The target is the gliding motility lipoprotein GldH from a Flavobacteriales bacterium.

Target sequence: MRPLIPFLAWALLLLTGCSEPPVFQADVPMAAEAWNRANKPQFNFTIDDTLNKYDIFVDLRHNGDYPFSSLYLFVDLEGPGDRMARDTVECLLADPTGKWYGKGQGFIFADRYQAHVLYKLGDRFPAKGAYRITLEQAMRTEDLTGVLDVGISVMRSRP

Starting binder: MKFGKNKKVSEEDKKKVEKVAKKYGLELEDVEVLKGDDSASMVIDLNDASLFIIKDKKGNIRALGEEEVKDVKDKVKKDLEEIFLKYL

The predicted pose of the binder on its target:
């Protein structure tokens, strides 16, 4: 048997991912296809245990007018008991030659790209209750053109 | 997941950061250090650009920034690393 453990784990996620919904998933469309610095989308979700592990992704959709190779953003995570954390996240959208990573589905819509950016992998929440993630674009551009949607996905981790 | 408050960068250290920025032709507007759950970052707000020094959970320190700072960001990281680590 070849050592395909990473491949097998990836294949198992594909096979089981279709049957298990995310704990939370939501997107917010960007008006006029631009992410204004004052627009800080908030996502509220509930966690009902402290034993399971979760994966958290930042979901981005952009077009070819996006002017940079990366999108830097702040993730504010708030939880029960005045828990707060603020992380800086780099979303790599293009390789060093300027080619977009997130080739989308749909052969007709070549000018639409999706990024599923890992924020947390296999992590536990310290308390049950309500959590809020706020996304803030950390680029120095007032209107960040070419951003179509921003969102998050909260999923239970698979072994 | 861990939670905590960010430390405020002292005015003395802000002046040191400003001096490093000027050394490389950059104009500092503000600087802060963020201690997130999985990483820490020094956020260096320049007049017309963003520059970040990020320490990941493995301890690797990288400089991030777009075209405006591409040629100097690693030099800035090297000069500011001790100040950054002071706040972690």
């Amino acid at each position: 048997m070849r050592p395909l453990i990473p491949f097998l784990a990836w294949a198992l996620l594909l096979l089981t991912g279709c049957s298990e919904p995310p704990v939370f998933q939501a997107d917010v469309p960007m008006a006029a296809e631009a992410w204004n610095r004052a627009n800080k989308p908030q996502f509220n979700f509930t966690i009902d245990d402290t034993l399971n592990k979760y994966d958290i992704f930042v979901d981005l959709r952009h077009n070819g007018d996006y002017p940079f190779s990366s999108l830097y953003l702040f993730v504010d995570l708030e939880g029960p008991g005045d828990r707060m954390a603020r992380d800086t996240v780099e979303c790599l959208l293009a390789d060093p030659t300027g080619k977009w990573y997130g080739k989308g589905q749909g052969f007709i819509f070549a000018d639409r790209y999706q990024a599923h950016v890992l924020y947390k992998l296999g992590d536990r929440f310290p308390a049950k209750g309500a959590y809020r993630i706020t996304l803030e674009q950390a680029m120095r551009t007032e209107d960040l053109t070419g951003v179509l949607d921003v969102g998050i996905s909260v999923m239970r981790s698979r072994p | 997941m861990k939670f905590g408050k960010n430390k405020k960068v002292s005015e003395e250290d802000k002046k040191k950061v400003e001096k490093v920025a000027k050394k490389y032709g950059l104009e500092l507007e503000d600087v802060e250090v963020l201690k997130g759950d999985d990483s820490a970052s020094m956020v260096i707000d320049l007049n017309d650009a963003s520059l970040f020094i990020i320490k990941d959970k493995k301890g690797n320190i990288r400089a991030l920034g777009e075209e405006e700072v591409k040629d100097v960001k690693d030099k800035v990281k090297k000069d500011l690393e001790e100040i950054f680590l002071k706040y972690l």

Every structure and binding effect described here is computed rather than measured.

## Mutant 1: F3L

The binder's Phe3 sits in a loop, resting against the target's Leu77, Arg83, Met84, Ala85 and Pro126. With leucine in its place, predicted binding is essentially unchanged, and the starting design remains the baseline.

Leu3 keeps these contacts except for Ala85, while binder Ser39 gains a hydrogen bond to target Asp87. A smaller hydrophobic side chain seems to cover this largely nonpolar patch adequately.

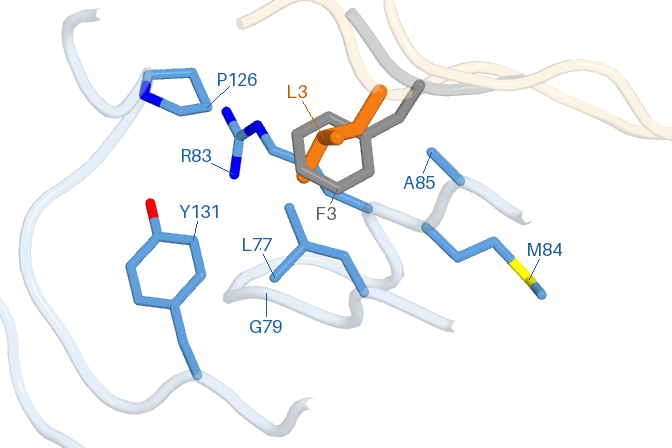
F3L with the old side chain in gray, the new one in orange, and target residues including Leu77, Met84 and Pro126 in blue. These views use one predicted model apiece and draw its polar contacts as dashes; some don't hold up in repeat predictions, and the text doesn't count them.

## Mutant 2: D37E/D38P

Binder loop residues Asp37 and Asp38 each form a salt bridge with target Lys120, and the backbone of Asp37 hydrogen-bonds to target Asp87. This mutant comes out behind in the prediction and is dropped.

It cannot be placed reliably on the target. Proline removes a charge and restricts the backbone, which may distort the loop, but its effect cannot be separated from that of D37E.

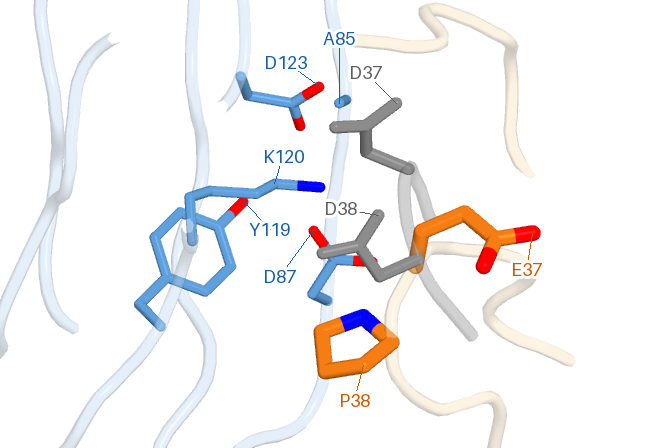
D37E/D38P beside target Asp87, Lys120 and Asp123.

## Mutant 3: D38E/N47K

Here the binder's Asp38, paired with target Lys120, grows by one carbon, and its Asn47, a loop residue that only grazes target Arg140, becomes lysine. Predicted binding is much stronger, and both changes enter the baseline.

Glu38 keeps the salt bridge, lies against target Asp87, Tyr119 and Lys120, and hydrogen-bonds to Asp87 through its backbone. Binder Ser39 also bonds to Asp87, and binder Lys57 pairs with target Asp123. Lys47 still hardly reaches Arg140. Glutamate's extra length is a plausible explanation, although neither change is tested alone.

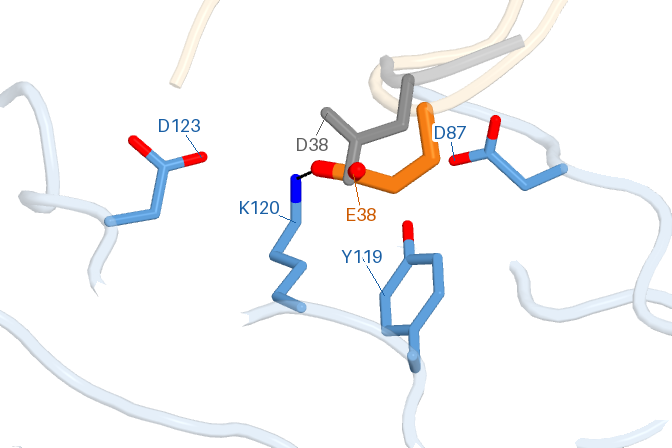
D38E with target Asp87, Tyr119, Lys120 and Asp123.

## Mutant 4: E38A/E66R

This mutant trims binder Glu38, a partner of target Lys120, to alanine and reverses the charge of binder Glu66, a loop residue touching target Tyr72. The predicted effect is strongly negative, so the baseline stands.

No dependable model of the complex emerges. Alanine cannot supply glutamate's charge or reach, but the new arginine could also be responsible.

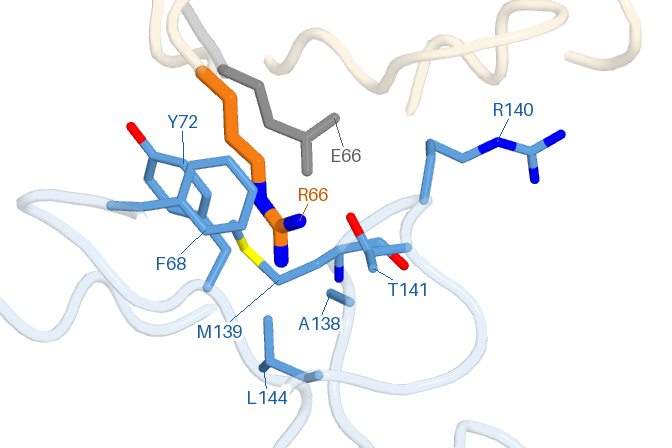
E66R overlaid on the baseline pose, near target Phe68, Tyr72 and Arg140.

## Mutant 5: L34Q

Leu34, on the binder's first strand, nestles against target Phe74 and Arg86. Replacing it with glutamine is expected to hurt badly, and leucine stays.

The mutant's position on the target is uncertain. Glutamine is similar in size but polar, which suggests that the surface around Phe74 needs a hydrophobic partner.

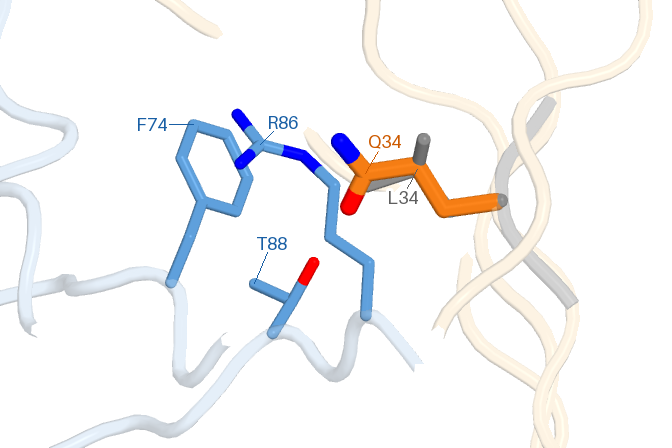
L34Q overlaid on the baseline pose, with target Phe74, Arg86 and Thr88.

## Mutant 6: K35F/D45E

Lys35 on the binder's first strand only brushes target Arg86, while Asp45 on its second strand leans on target Arg140. With both changed, predicted binding is improved, and this mutant becomes the baseline.

Glu45 forms a salt bridge with Arg140, probably thanks to its longer reach. Binder Phe35 and Gly36 make backbone hydrogen bonds to the backbone of Arg86. Phenylalanine may favor the extended shape that such pairing needs, though either change could account for the gain.

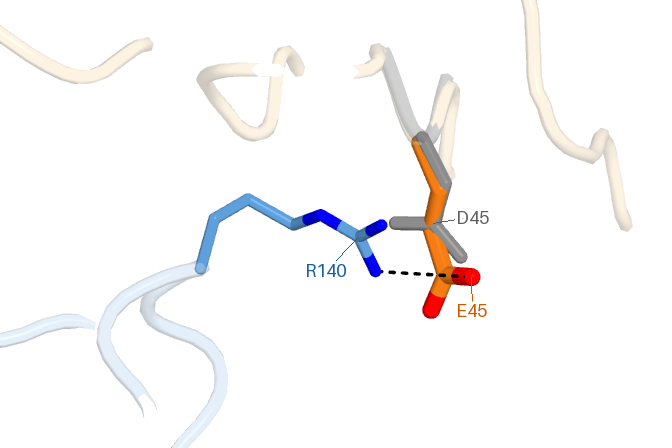
D45E next to target Arg140.

## Mutant 7: E29D/D37Q

Glu29, on the binder's first strand, makes a salt bridge with target Arg140, as binder Asp37 does with target Lys120. Shortening the former and neutralizing the latter makes predicted binding weaker, and neither change is kept.

Asp29 retains its salt bridge, but Gln37 trades the charge pairing with Lys120 for a hydrogen bond. The backbone bonds to target Arg86 disappear, along with binder Lys57's bridge to target Asp123. New contacts with target Phe68 and Ser70 apparently do not compensate. The losses cluster near position 37, although E29D may contribute.

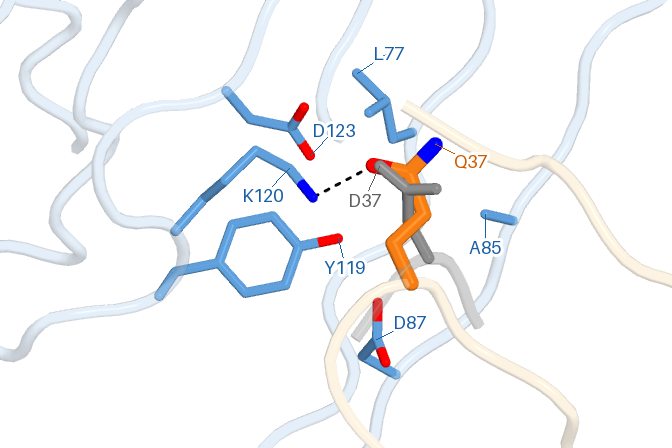
D37Q among target Ala85, Asp87, Lys120 and Asp123.

## Mutant 8: K57E

The binder's Lys57 reaches from a loop to pair with target Asp123. When its charge is reversed, predicted binding is reduced, so lysine remains.

Glu57 finds no lasting contact, and binder Glu38 loses its backbone bond to target Asp87 and its packing against Tyr119 and Lys120. The binder's Asp37 and Glu38 already lie near Asp123, so another acid probably overloads the area with negative charge.

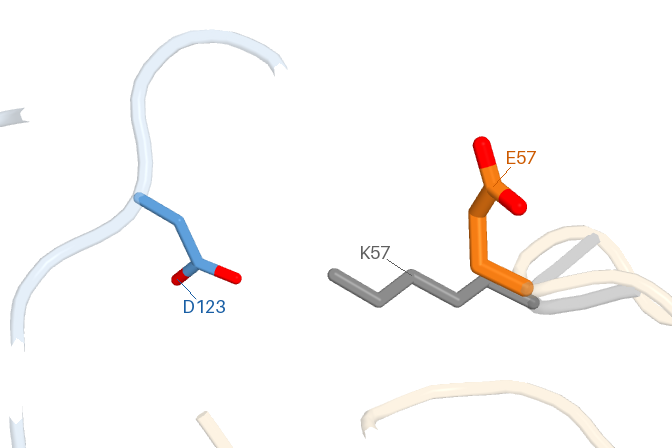
K57E and target Asp123.

## Mutant 9: G65Y

Gly65, on the binder's fourth strand, hydrogen-bonds through its backbone to target Tyr72. The tyrosine mutant comes out far behind in the prediction and is set aside.

The backbone bond survives, and binder Met1 and Glu66 even gain contacts with target Asp123 and Arg140, respectively. The contacts do not explain the loss.

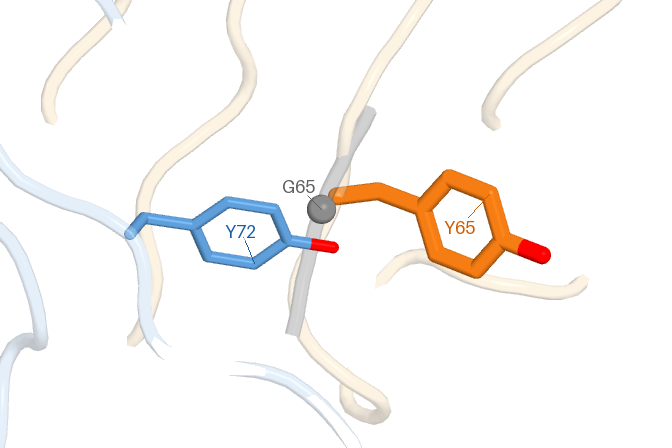
G65Y beside target Tyr72.

## Mutant 10: G65F

The same binder glycine, next to target Tyr72, now becomes phenylalanine. The predicted effect is negative, though less severe than with tyrosine, and the baseline keeps Gly65.

Again the backbone bond persists, and the contacts offer no explanation. Glycine may permit a backbone shape or close approach that larger residues disfavor.

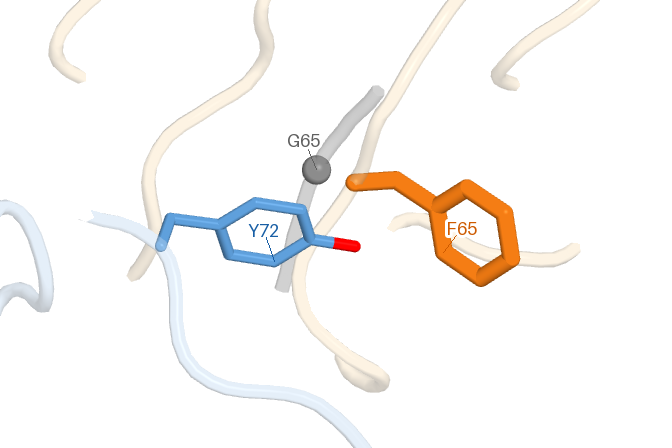
G65F beside target Tyr72.

## Mutant 11: S39N

Ser39, on the binder's second strand, hydrogen-bonds to target Asp87 through both backbone and side chain. Asparagine here is expected to help, and it joins the baseline.

Asn39 keeps the backbone bond to Asp87, while its side chain switches to the backbone of target Thr88. The longer amide seems better placed to engage this target strand.

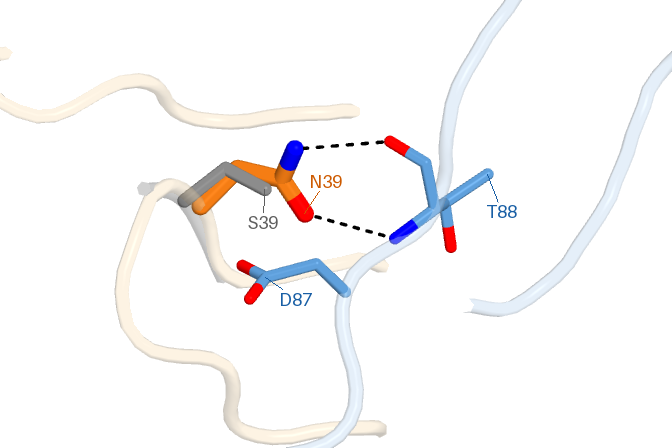
S39N with target Asp87 and Thr88.

## Mutant 12: V43K

Further along the binder's second strand, Val43 sits against target Phe74. Predicted binding is weaker with lysine, so valine is retained.

Lys43 still touches Phe74 but brings a positive charge close to target Arg86. Binder Phe52 loses contact with target Ala138, although binder Glu45 gains packing against target Arg140. Repulsion, together with a charge on a hydrophobic patch, is the likely cost.

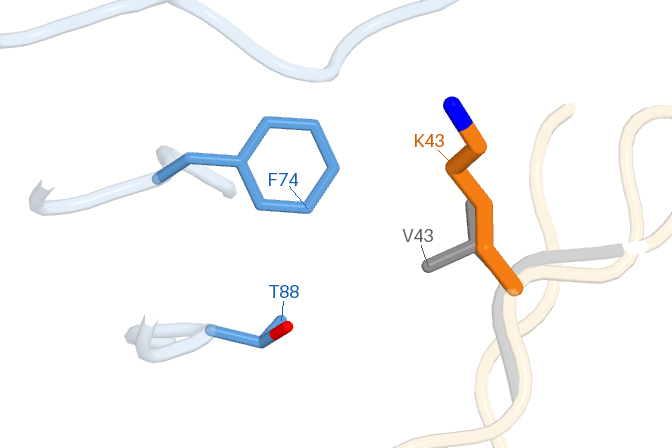
V43K near target Phe74 and Thr88.

## Mutant 13: G65Q

This change gives binder Gly65, the backbone partner of target Tyr72, a flexible polar side chain. Predicted binding is sharply reduced, and the baseline holds.

There is no trustworthy bound structure to inspect. Since glutamine and both aromatic residues all fall behind, the problem is probably the loss of glycine itself.

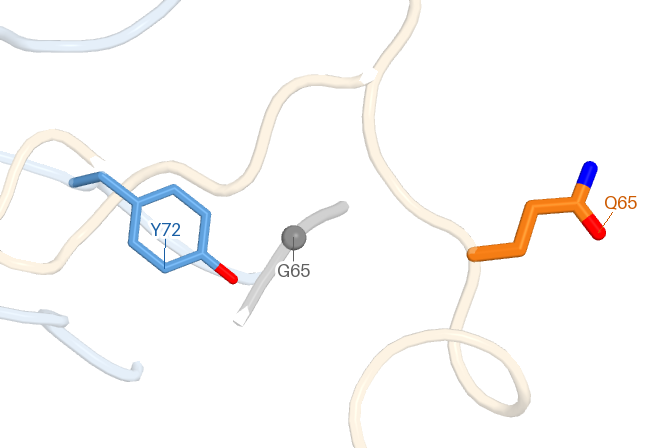
G65Q overlaid on the baseline pose, next to target Tyr72.

## Mutant 14: L46E/S50Y

Leu46 on the binder's second strand bonds to target Arg140 through its backbone, and Ser50 on its third strand rests against the same arginine. Changing both leaves predicted binding about unchanged, and neither is carried forward.

Glu46 keeps the backbone bond, Tyr50 spreads across target Phe74, Ala138 and Arg140, and binder Glu45 and Lys47 add contacts with Arg140. The extra contacts bring no clear benefit, perhaps because the changes offset each other.

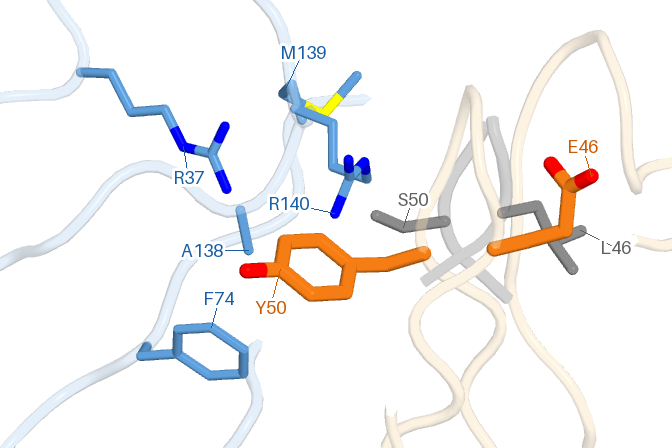
L46E/S50Y with target Arg37, Phe74, Ala138, Met139 and Arg140.

## Mutant 15: S50M

Binder Ser50, touching target Arg140, now changes alone to methionine. This mutant comes out ahead in the prediction and becomes the baseline.

Met50 lies against target Met139 and Arg140. Binder Glu45 gains packing with Arg140 and binder Lys47 a backbone bond to it, but both also appear with L46E/S50Y. A flexible hydrophobic chain reaching Met139 may be the difference, although L46E clouds the comparison with tyrosine.

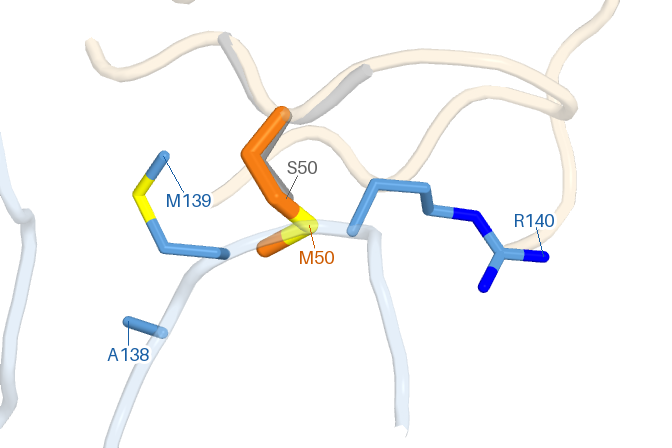
S50M with target Ala138, Met139 and Arg140.

## The final design

The best design overall carries K35F/D38E/S39N/D45E/N47K/S50M. Its predicted binding is much stronger than that of the starting binder, and its interface is modelled with confidence.

Final binder: MKFGKNKKVSEEDKKKVEKVAKKYGLELEDVEVLFGDENASMVIELKDAMLFIIKDKKGNIRALGEEEVKDVKDKVKKDLEEIFLKYL

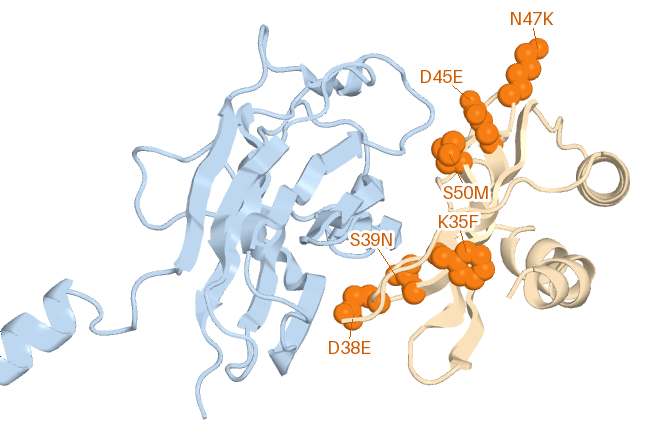
The final complex, with the target in pale blue, the binder in pale orange and the changed side chains as orange spheres.

## What GldH wants from a binder

The predictions favor a binder that hydrogen-bonds along the target strand from Met84 to Thr88, using its backbone at positions 4 and 35 to 39 and the polar side chains of Asn39 and Ser41. Alongside, they favor hydrophobic cover. Binder Leu34, Val43 and Phe52 surround target Phe74, binder Met50 reaches target Met139, and either phenylalanine or leucine at position 3 suits the patch around target Leu77.

The favored charges complement the target's. Binder Asp37 and Glu38 face target Lys120, binder Glu29 and Glu45 face target Arg140, and binder Lys57 meets target Asp123. Support for the acids comes from paired changes, so their individual worth is less certain.

The predictions argue against polar or charged residues at binder positions 34 and 43, an acid at 57, and replacing Gly65. More tentatively, they also disfavor removing the negative charge at binder position 37 or 38.